# Minibinder design against the ATP synthase epsilon chain

The site on the ATP synthase epsilon chain from Hyphomicrobiales posed a problem of mixed chemistry: a binder had to cover nonpolar side chains on a face made largely of strands while accommodating the acidic groups among them. All structures and binding effects here were model predictions, not measurements.

Target sequence: MAEPFLFDLVTPSALLISEEVQQVVVPGQEGFFTMLRQHAPLMTTLKPGFLEVLKTSGETQRIYVRGGFADATPDSLTILADFAVPETELNADIIDEHIREAEAELEAAAGDMSKYPVAHKRVSDLHDVRRWIIPA

Starting binder, 71 residues: SRAQDEAIFEFFVEGFAIGRELGISPRDALNLLMAELRRRYPDAFEGLRPEPPRADPAKVEAFRRRLAALQ

In silico complex, binder last:
Amino acid sequence: MAEPFLFDLVTPSALLISEEVQQVVVPGQEGFFTMLRQHAPLMTTLKPGFLEVLKTSGETQRIYVRGGFADATPDSLTILADFAVPETELNADIIDEHIREAEAELEAAAGDMSKYPVAHKRVSDLHDVRRWIIPA
Amino acid sequence: SRAQDEAIFEFFVEGFAIGRELGISPRDALNLLMAELRRRYPDAFEGLRPEPPRADPAKVEAFRRRLAALQ
């Protein structure tokens, strides 16, 4: 039986999750990684995508995050998300708004060599999320 | 607001980095950051009561001083 670890998911306005869980799959900027008890320390930014949370009950929950930051230790994971909603509340209108915002940031980054590549990747990553949404 | 949310996000990012430097656990850092952000933005985290830190008081004081110097 896998030992649980503490998982905190926070946004600028709310602490959305604070509980022990068995596993979290995290959409890291460099690729997805799986958080388990005893994971080596890690600090990384997030790309748009889904957290997949395996609760101690054995149930899974998917949560869309637009972006953010993950701070992992051997016995805890803290995620700061700039926007987060459960998958069941996610729709194309939300993603399209996020894409429009990211496209505006990309346009504003034109000529800024430090910002443009990151902004471009963000637009691409959001389109990947949009392709995963299954129409009702 | 969006501007406030962006400021809070950046404050968290910087605060967690400081916490790692000082050896503050992520949970202690989170609670200390929420407490400071509620002072700066009264409508942030309404209804939440951050837990008291478990870390050594000297580390907590150093952390608070570093946070106060941000922005």

Each variant changed the binder and was compared with the baseline, the best design up to that point.

1. Against the baseline, the variant with arginine 20 to glutamate and leucine 30 to phenylalanine lost heavily on predicted affinity. Arg20, in helix 1, had lain against target Met43 and formed a salt bridge with Asp71; Leu30, in helix 2, had touched target Asp8 and Val10. No reliable pose emerged, possibly because glutamate would repel Asp71.

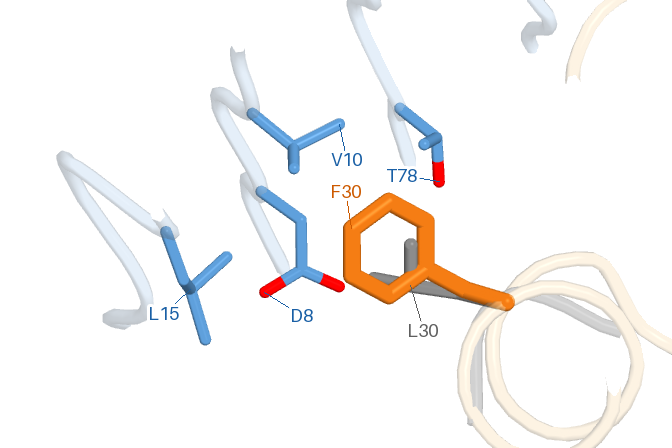
Leucine 30 to phenylalanine, overlaid on the earlier pose near target Asp8 and Val10, with the old side chain gray, the new one orange and target residues blue. Dashes in these pictures mark polar contacts in a single prediction; a bond that most other predictions lack is treated as absent in the text.

2. The takeaway for arginine 20 to methionine with arginine 27 to asparagine was that predicted binding deteriorated sharply. Arg27, in helix 2, had made a salt bridge with target Asp8 and a hydrogen bond with Ser18. Neutral replacements could preserve neither arginine's charge pairing, which may explain the uncertain placement.

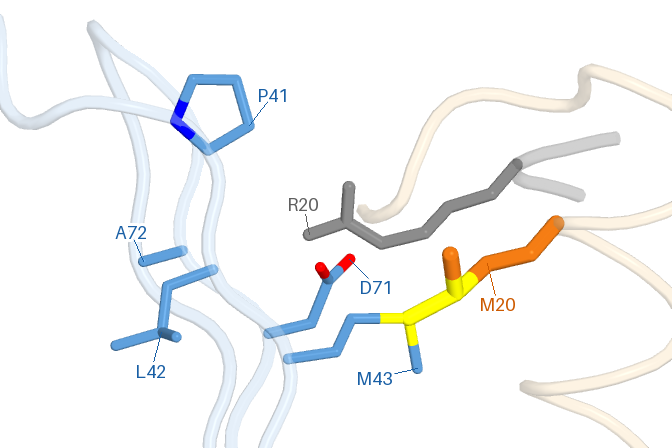
Arginine 20 to methionine, with target Met43, Asp71 and Ala72.

3. Upon changing aspartate 5 to methionine and arginine 20 to lysine, the modelled complex formed far less readily. Asp5, in helix 1, had rested on target Pro12. Lysine kept the positive charge, yet no dependable pose resulted, so either charge alone was insufficient or losing Asp5 was costly.

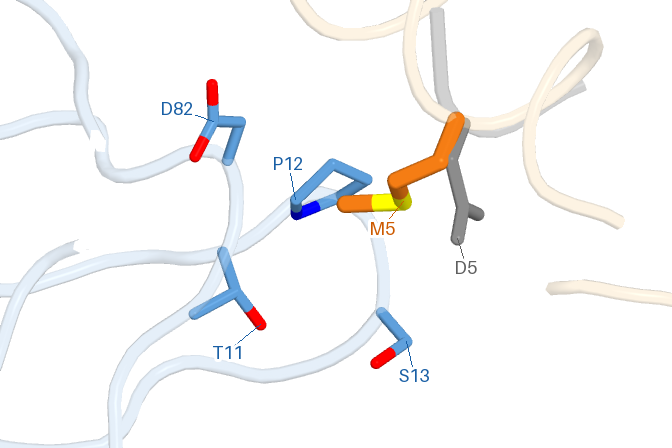
Aspartate 5 to methionine, overlaid on the earlier pose near target Pro12 and Ser13.

4. Phenylalanine 16 to leucine with leucine 37 to alanine gave a better predicted binder. In helix 1, Phe16 had contacted target Thr78, whereas Leu16 met Phe69. Position 37, in helix 2, had no persistent target contact either way. The smaller leucine may have fitted the strands better, though its contribution was not isolated. Both changes entered the baseline.

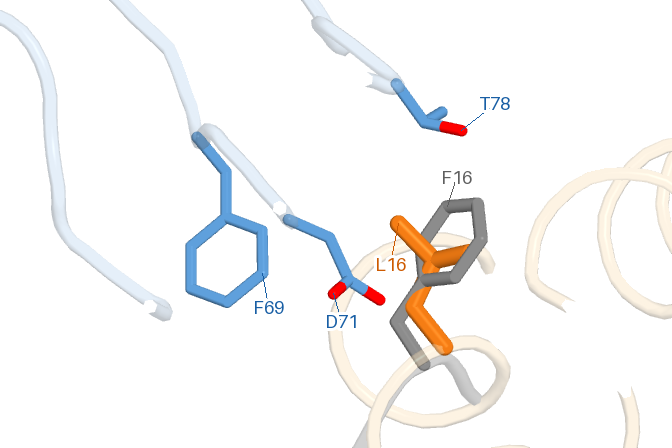
Phenylalanine 16 to leucine, with target Phe69, Asp71 and Thr78.

5. Predicted binding by the variant with valine 13 to isoleucine and proline 26 to arginine trailed the baseline's by far. Val13, in helix 1, had sat against target Phe69, and Pro26, in helix 2, against Thr73. The larger replacements may have crowded these contacts, but no trustworthy pose was available to check.

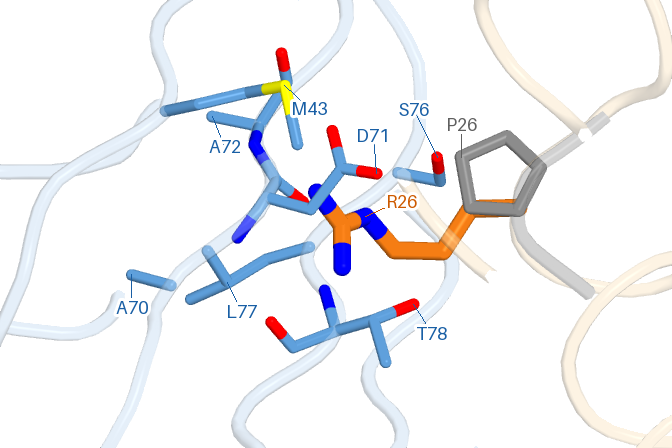
Proline 26 to arginine, overlaid on the earlier pose near target Asp71, Ala72 and Ser76.

6. Against the baseline, aspartate 5 to methionine with arginine 20 to glutamate lost badly on computed affinity. Arg20 had by now also been hydrogen-bonding to the backbone of target Ala72. Glutamate could supply neither that bond nor a partner for Asp71, a plausible reason why the binder found no settled position.

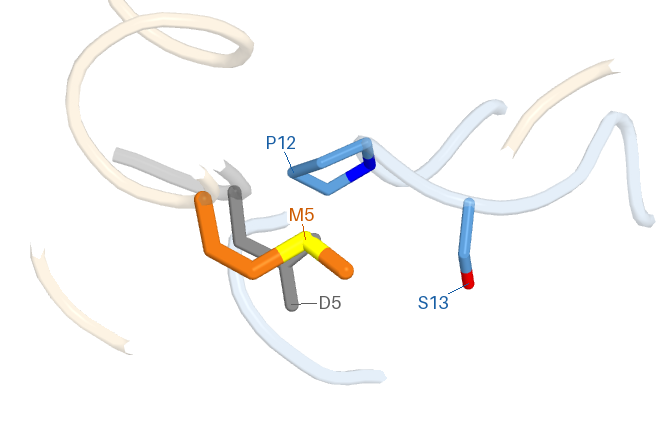
Aspartate 5 to methionine, overlaid on the earlier pose beside target Pro12 and Ser13.

7. For isoleucine 8 to methionine with phenylalanine 9 to tyrosine, the takeaway was a steep decline in predicted binding. In helix 1, Ile8 had touched target Pro12, and Phe9 had covered Gly68, Leu80, Ala81 and Asp82. The pose became unreliable; tyrosine's hydroxyl may have lacked room or a partner.

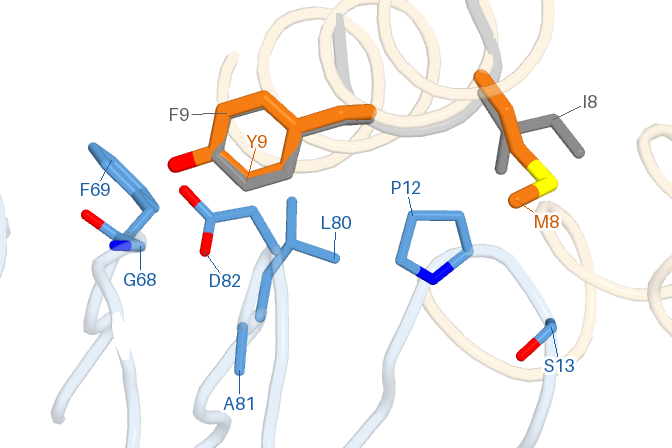
Phenylalanine 9 to tyrosine and isoleucine 8 to methionine, overlaid on the earlier pose near target Pro12, Gly68 and Leu80.

8. Upon changing phenylalanine 12 to methionine and leucine 30 to isoleucine, the modelled complex formed less readily. Met12, in helix 1, kept the ring's contacts with target Val10 and Leu80, while Ile30 retained Val10 but exchanged Asp8 for Thr78. Binder Arg2 gained a salt bridge with target Glu105 but approached the like-charged Arg66. Flexible methionine may have covered the nonpolar patch less well.

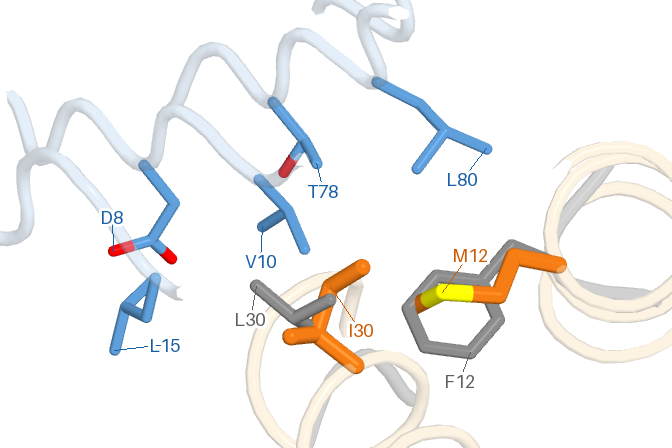
Leucine 30 to isoleucine and phenylalanine 12 to methionine, with target Asp8, Val10, Thr78 and Leu80.

9. Alanine 17 to glycine with arginine 27 to methionine made a much worse predicted binder. Ala17 had only grazed target Met43, while Arg27 had engaged Leu6, Asp8 and Ser18. Glycine could loosen helix 1, and methionine could not replace arginine's polar bonds; either might explain the lack of a clear pose.

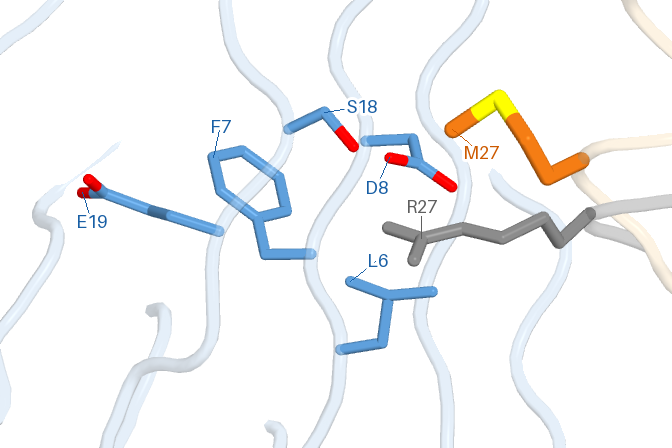
Arginine 27 to methionine, with target Leu6, Asp8 and Ser18.

10. Computed binding by the variant with phenylalanine 9 to tryptophan and arginine 20 to phenylalanine fell far behind the baseline's. The model could not place it with confidence. Tryptophan may have been too large for the space by target Gly68 and Leu80, and phenylalanine offered Asp71 no counter-charge.

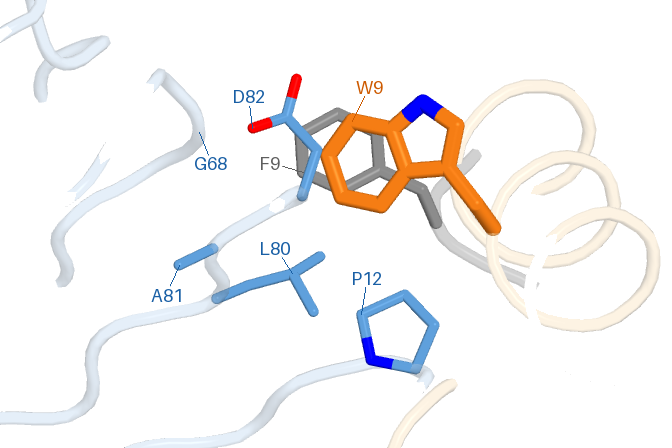
Phenylalanine 9 to tryptophan, with target Gly68, Leu80 and Asp82.

11. Against the baseline, valine 13 to isoleucine with phenylalanine 45 to tryptophan lost greatly on predicted affinity. Ile13 still met target Phe69, and Trp45, in the binder's loop, still lay on target Val10, Pro12, Ser13 and Ala14. These unchanged contacts did not explain the loss.

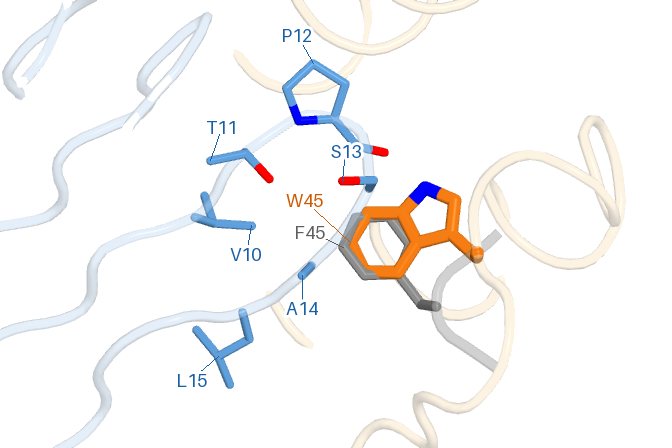
Phenylalanine 45 to tryptophan, with target Val10, Pro12, Ser13 and Ala14.

12. The takeaway for phenylalanine 9 to leucine with phenylalanine 45 to glutamine was that predicted binding improved. Leu9 kept target Leu80 and Asp82 but left Gly68 and Ala81, and Gln45 only brushed Pro12 and Ser13. Binder Gly47 gained a backbone-to-backbone hydrogen bond with target Ser13, and Leu16 reached Thr78. Meanwhile, binder Arg20 lost target Ala72, Pro26 lost Thr73, and Arg2 neared Arg66. Shedding bulk may have let the loop settle against the target's backbone. Both changes joined the baseline.

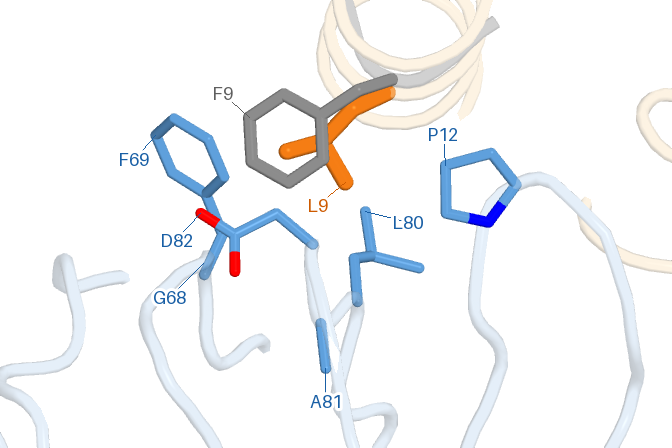
Phenylalanine 9 to leucine, with target Gly68, Leu80 and Asp82.

13. Upon changing leucine 9 to tryptophan and arginine 27 to valine, the modelled complex formed much less readily. No credible pose remained. Tryptophan may have crowded target Leu80 and Asp82, while valine could not bond to Asp8 or Ser18.

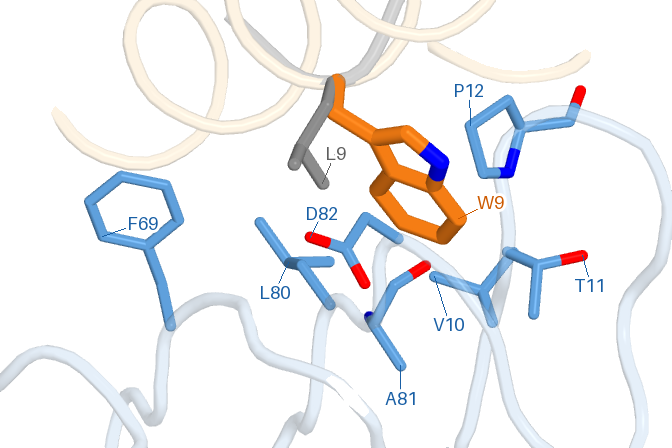
Leucine 9 to tryptophan, overlaid on the earlier pose near target Leu80 and Asp82.

14. Isoleucine 8 to tryptophan with arginine 27 to alanine yielded a far worse predicted binder. Trp8 spread beyond target Pro12 to Val10, Thr11 and Leu80, but Ala27 lost Asp8 and Ser18 and scarcely reached Leu6. The pose shifted: binder Pro26 regained target Thr73, while Leu9 lost Asp82, Phe12 lost Val10 and Val13 lost Leu80. The broader ring apparently could not offset these losses.

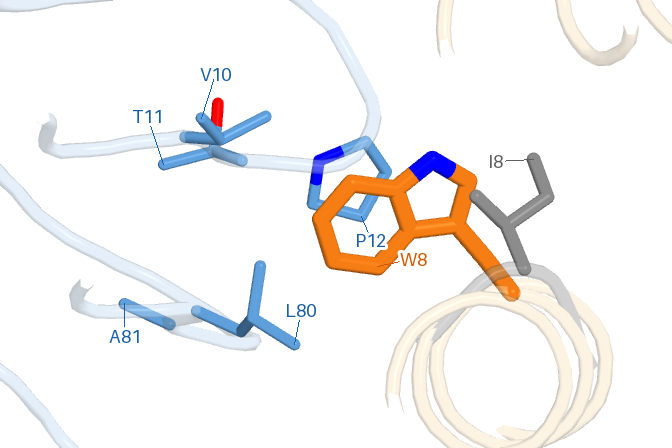
Isoleucine 8 to tryptophan, with target Val10, Thr11, Pro12 and Leu80.

15. Expected binding by the variant with leucine 9 to phenylalanine and arginine 27 to glutamate lagged far behind the baseline's. Its placement was uncertain. Earlier baselines had accommodated Phe9, so repulsion between Glu27 and target Asp8 seemed the likelier cause.

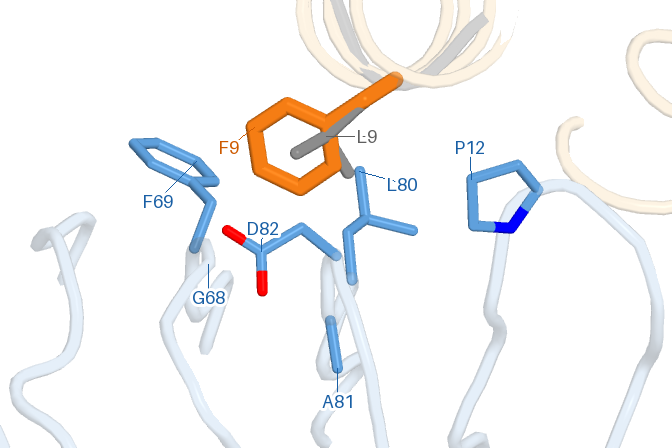
Leucine 9 to phenylalanine, overlaid on the earlier pose near target Gly68, Leu80 and Asp82.

16. Against the baseline, aspartate 5 to lysine with alanine 44 to proline lost heavily on predicted affinity. Asp5 had contacted target Pro12, and Ala44, in the loop, had skimmed Ser13. No firm pose emerged. Lysine may have been unwelcome near target Arg66, or proline may have distorted the loop.

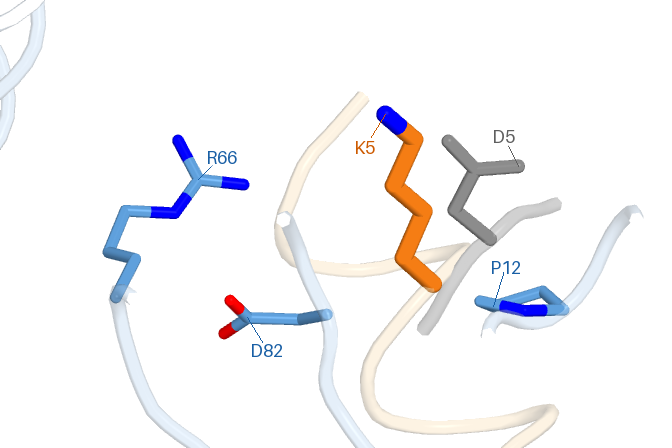
Aspartate 5 to lysine, with target Pro12, Arg66 and Asp82.

The best design was variant 12, carrying Leu9, Leu16, Ala37 and Gln45. Its interface was confidently modelled, and its predicted binding far surpassed the starting design's.

Final sequence: SRAQDEAILEFFVEGLAIGRELGISPRDALNLLMAEARRRYPDAQEGLRPEPPRADPAKVEAFRRRLAALQ

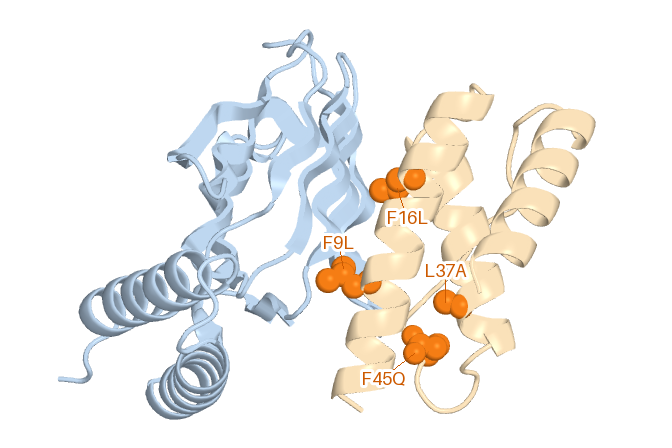
The final complex, with the target pale blue, the binder pale orange and side chains differing from the start as orange spheres.

Because changes came in pairs, preferences at single positions remained inferences. The predictions favored a nonpolar face on helix 1: binder Ile8 on target Pro12, and Leu9, Phe12, Val13 and Leu16 around target Leu80, with Val10, Phe69 and Thr78 alongside. In helix 2, Leu30 and Met34 covered target Val10 and Leu15. They also favored binder Arg20 and Arg27 as partners for target Asp71 and Asp8, since every variant replacing either fared far worse. Binder Arg2 paired with target Glu101, and loop residues Gly47 and Arg49 bonded to the target's backbone around Ser13 and Leu15.

Overall, the predictions favored keeping Arg20, Arg27 and Asp5, with leucine at binder positions 9 and 16. They argued against acids facing the target's aspartates, tyrosine or tryptophan at binder position 9, and extra bulk at 8, 13 or 45.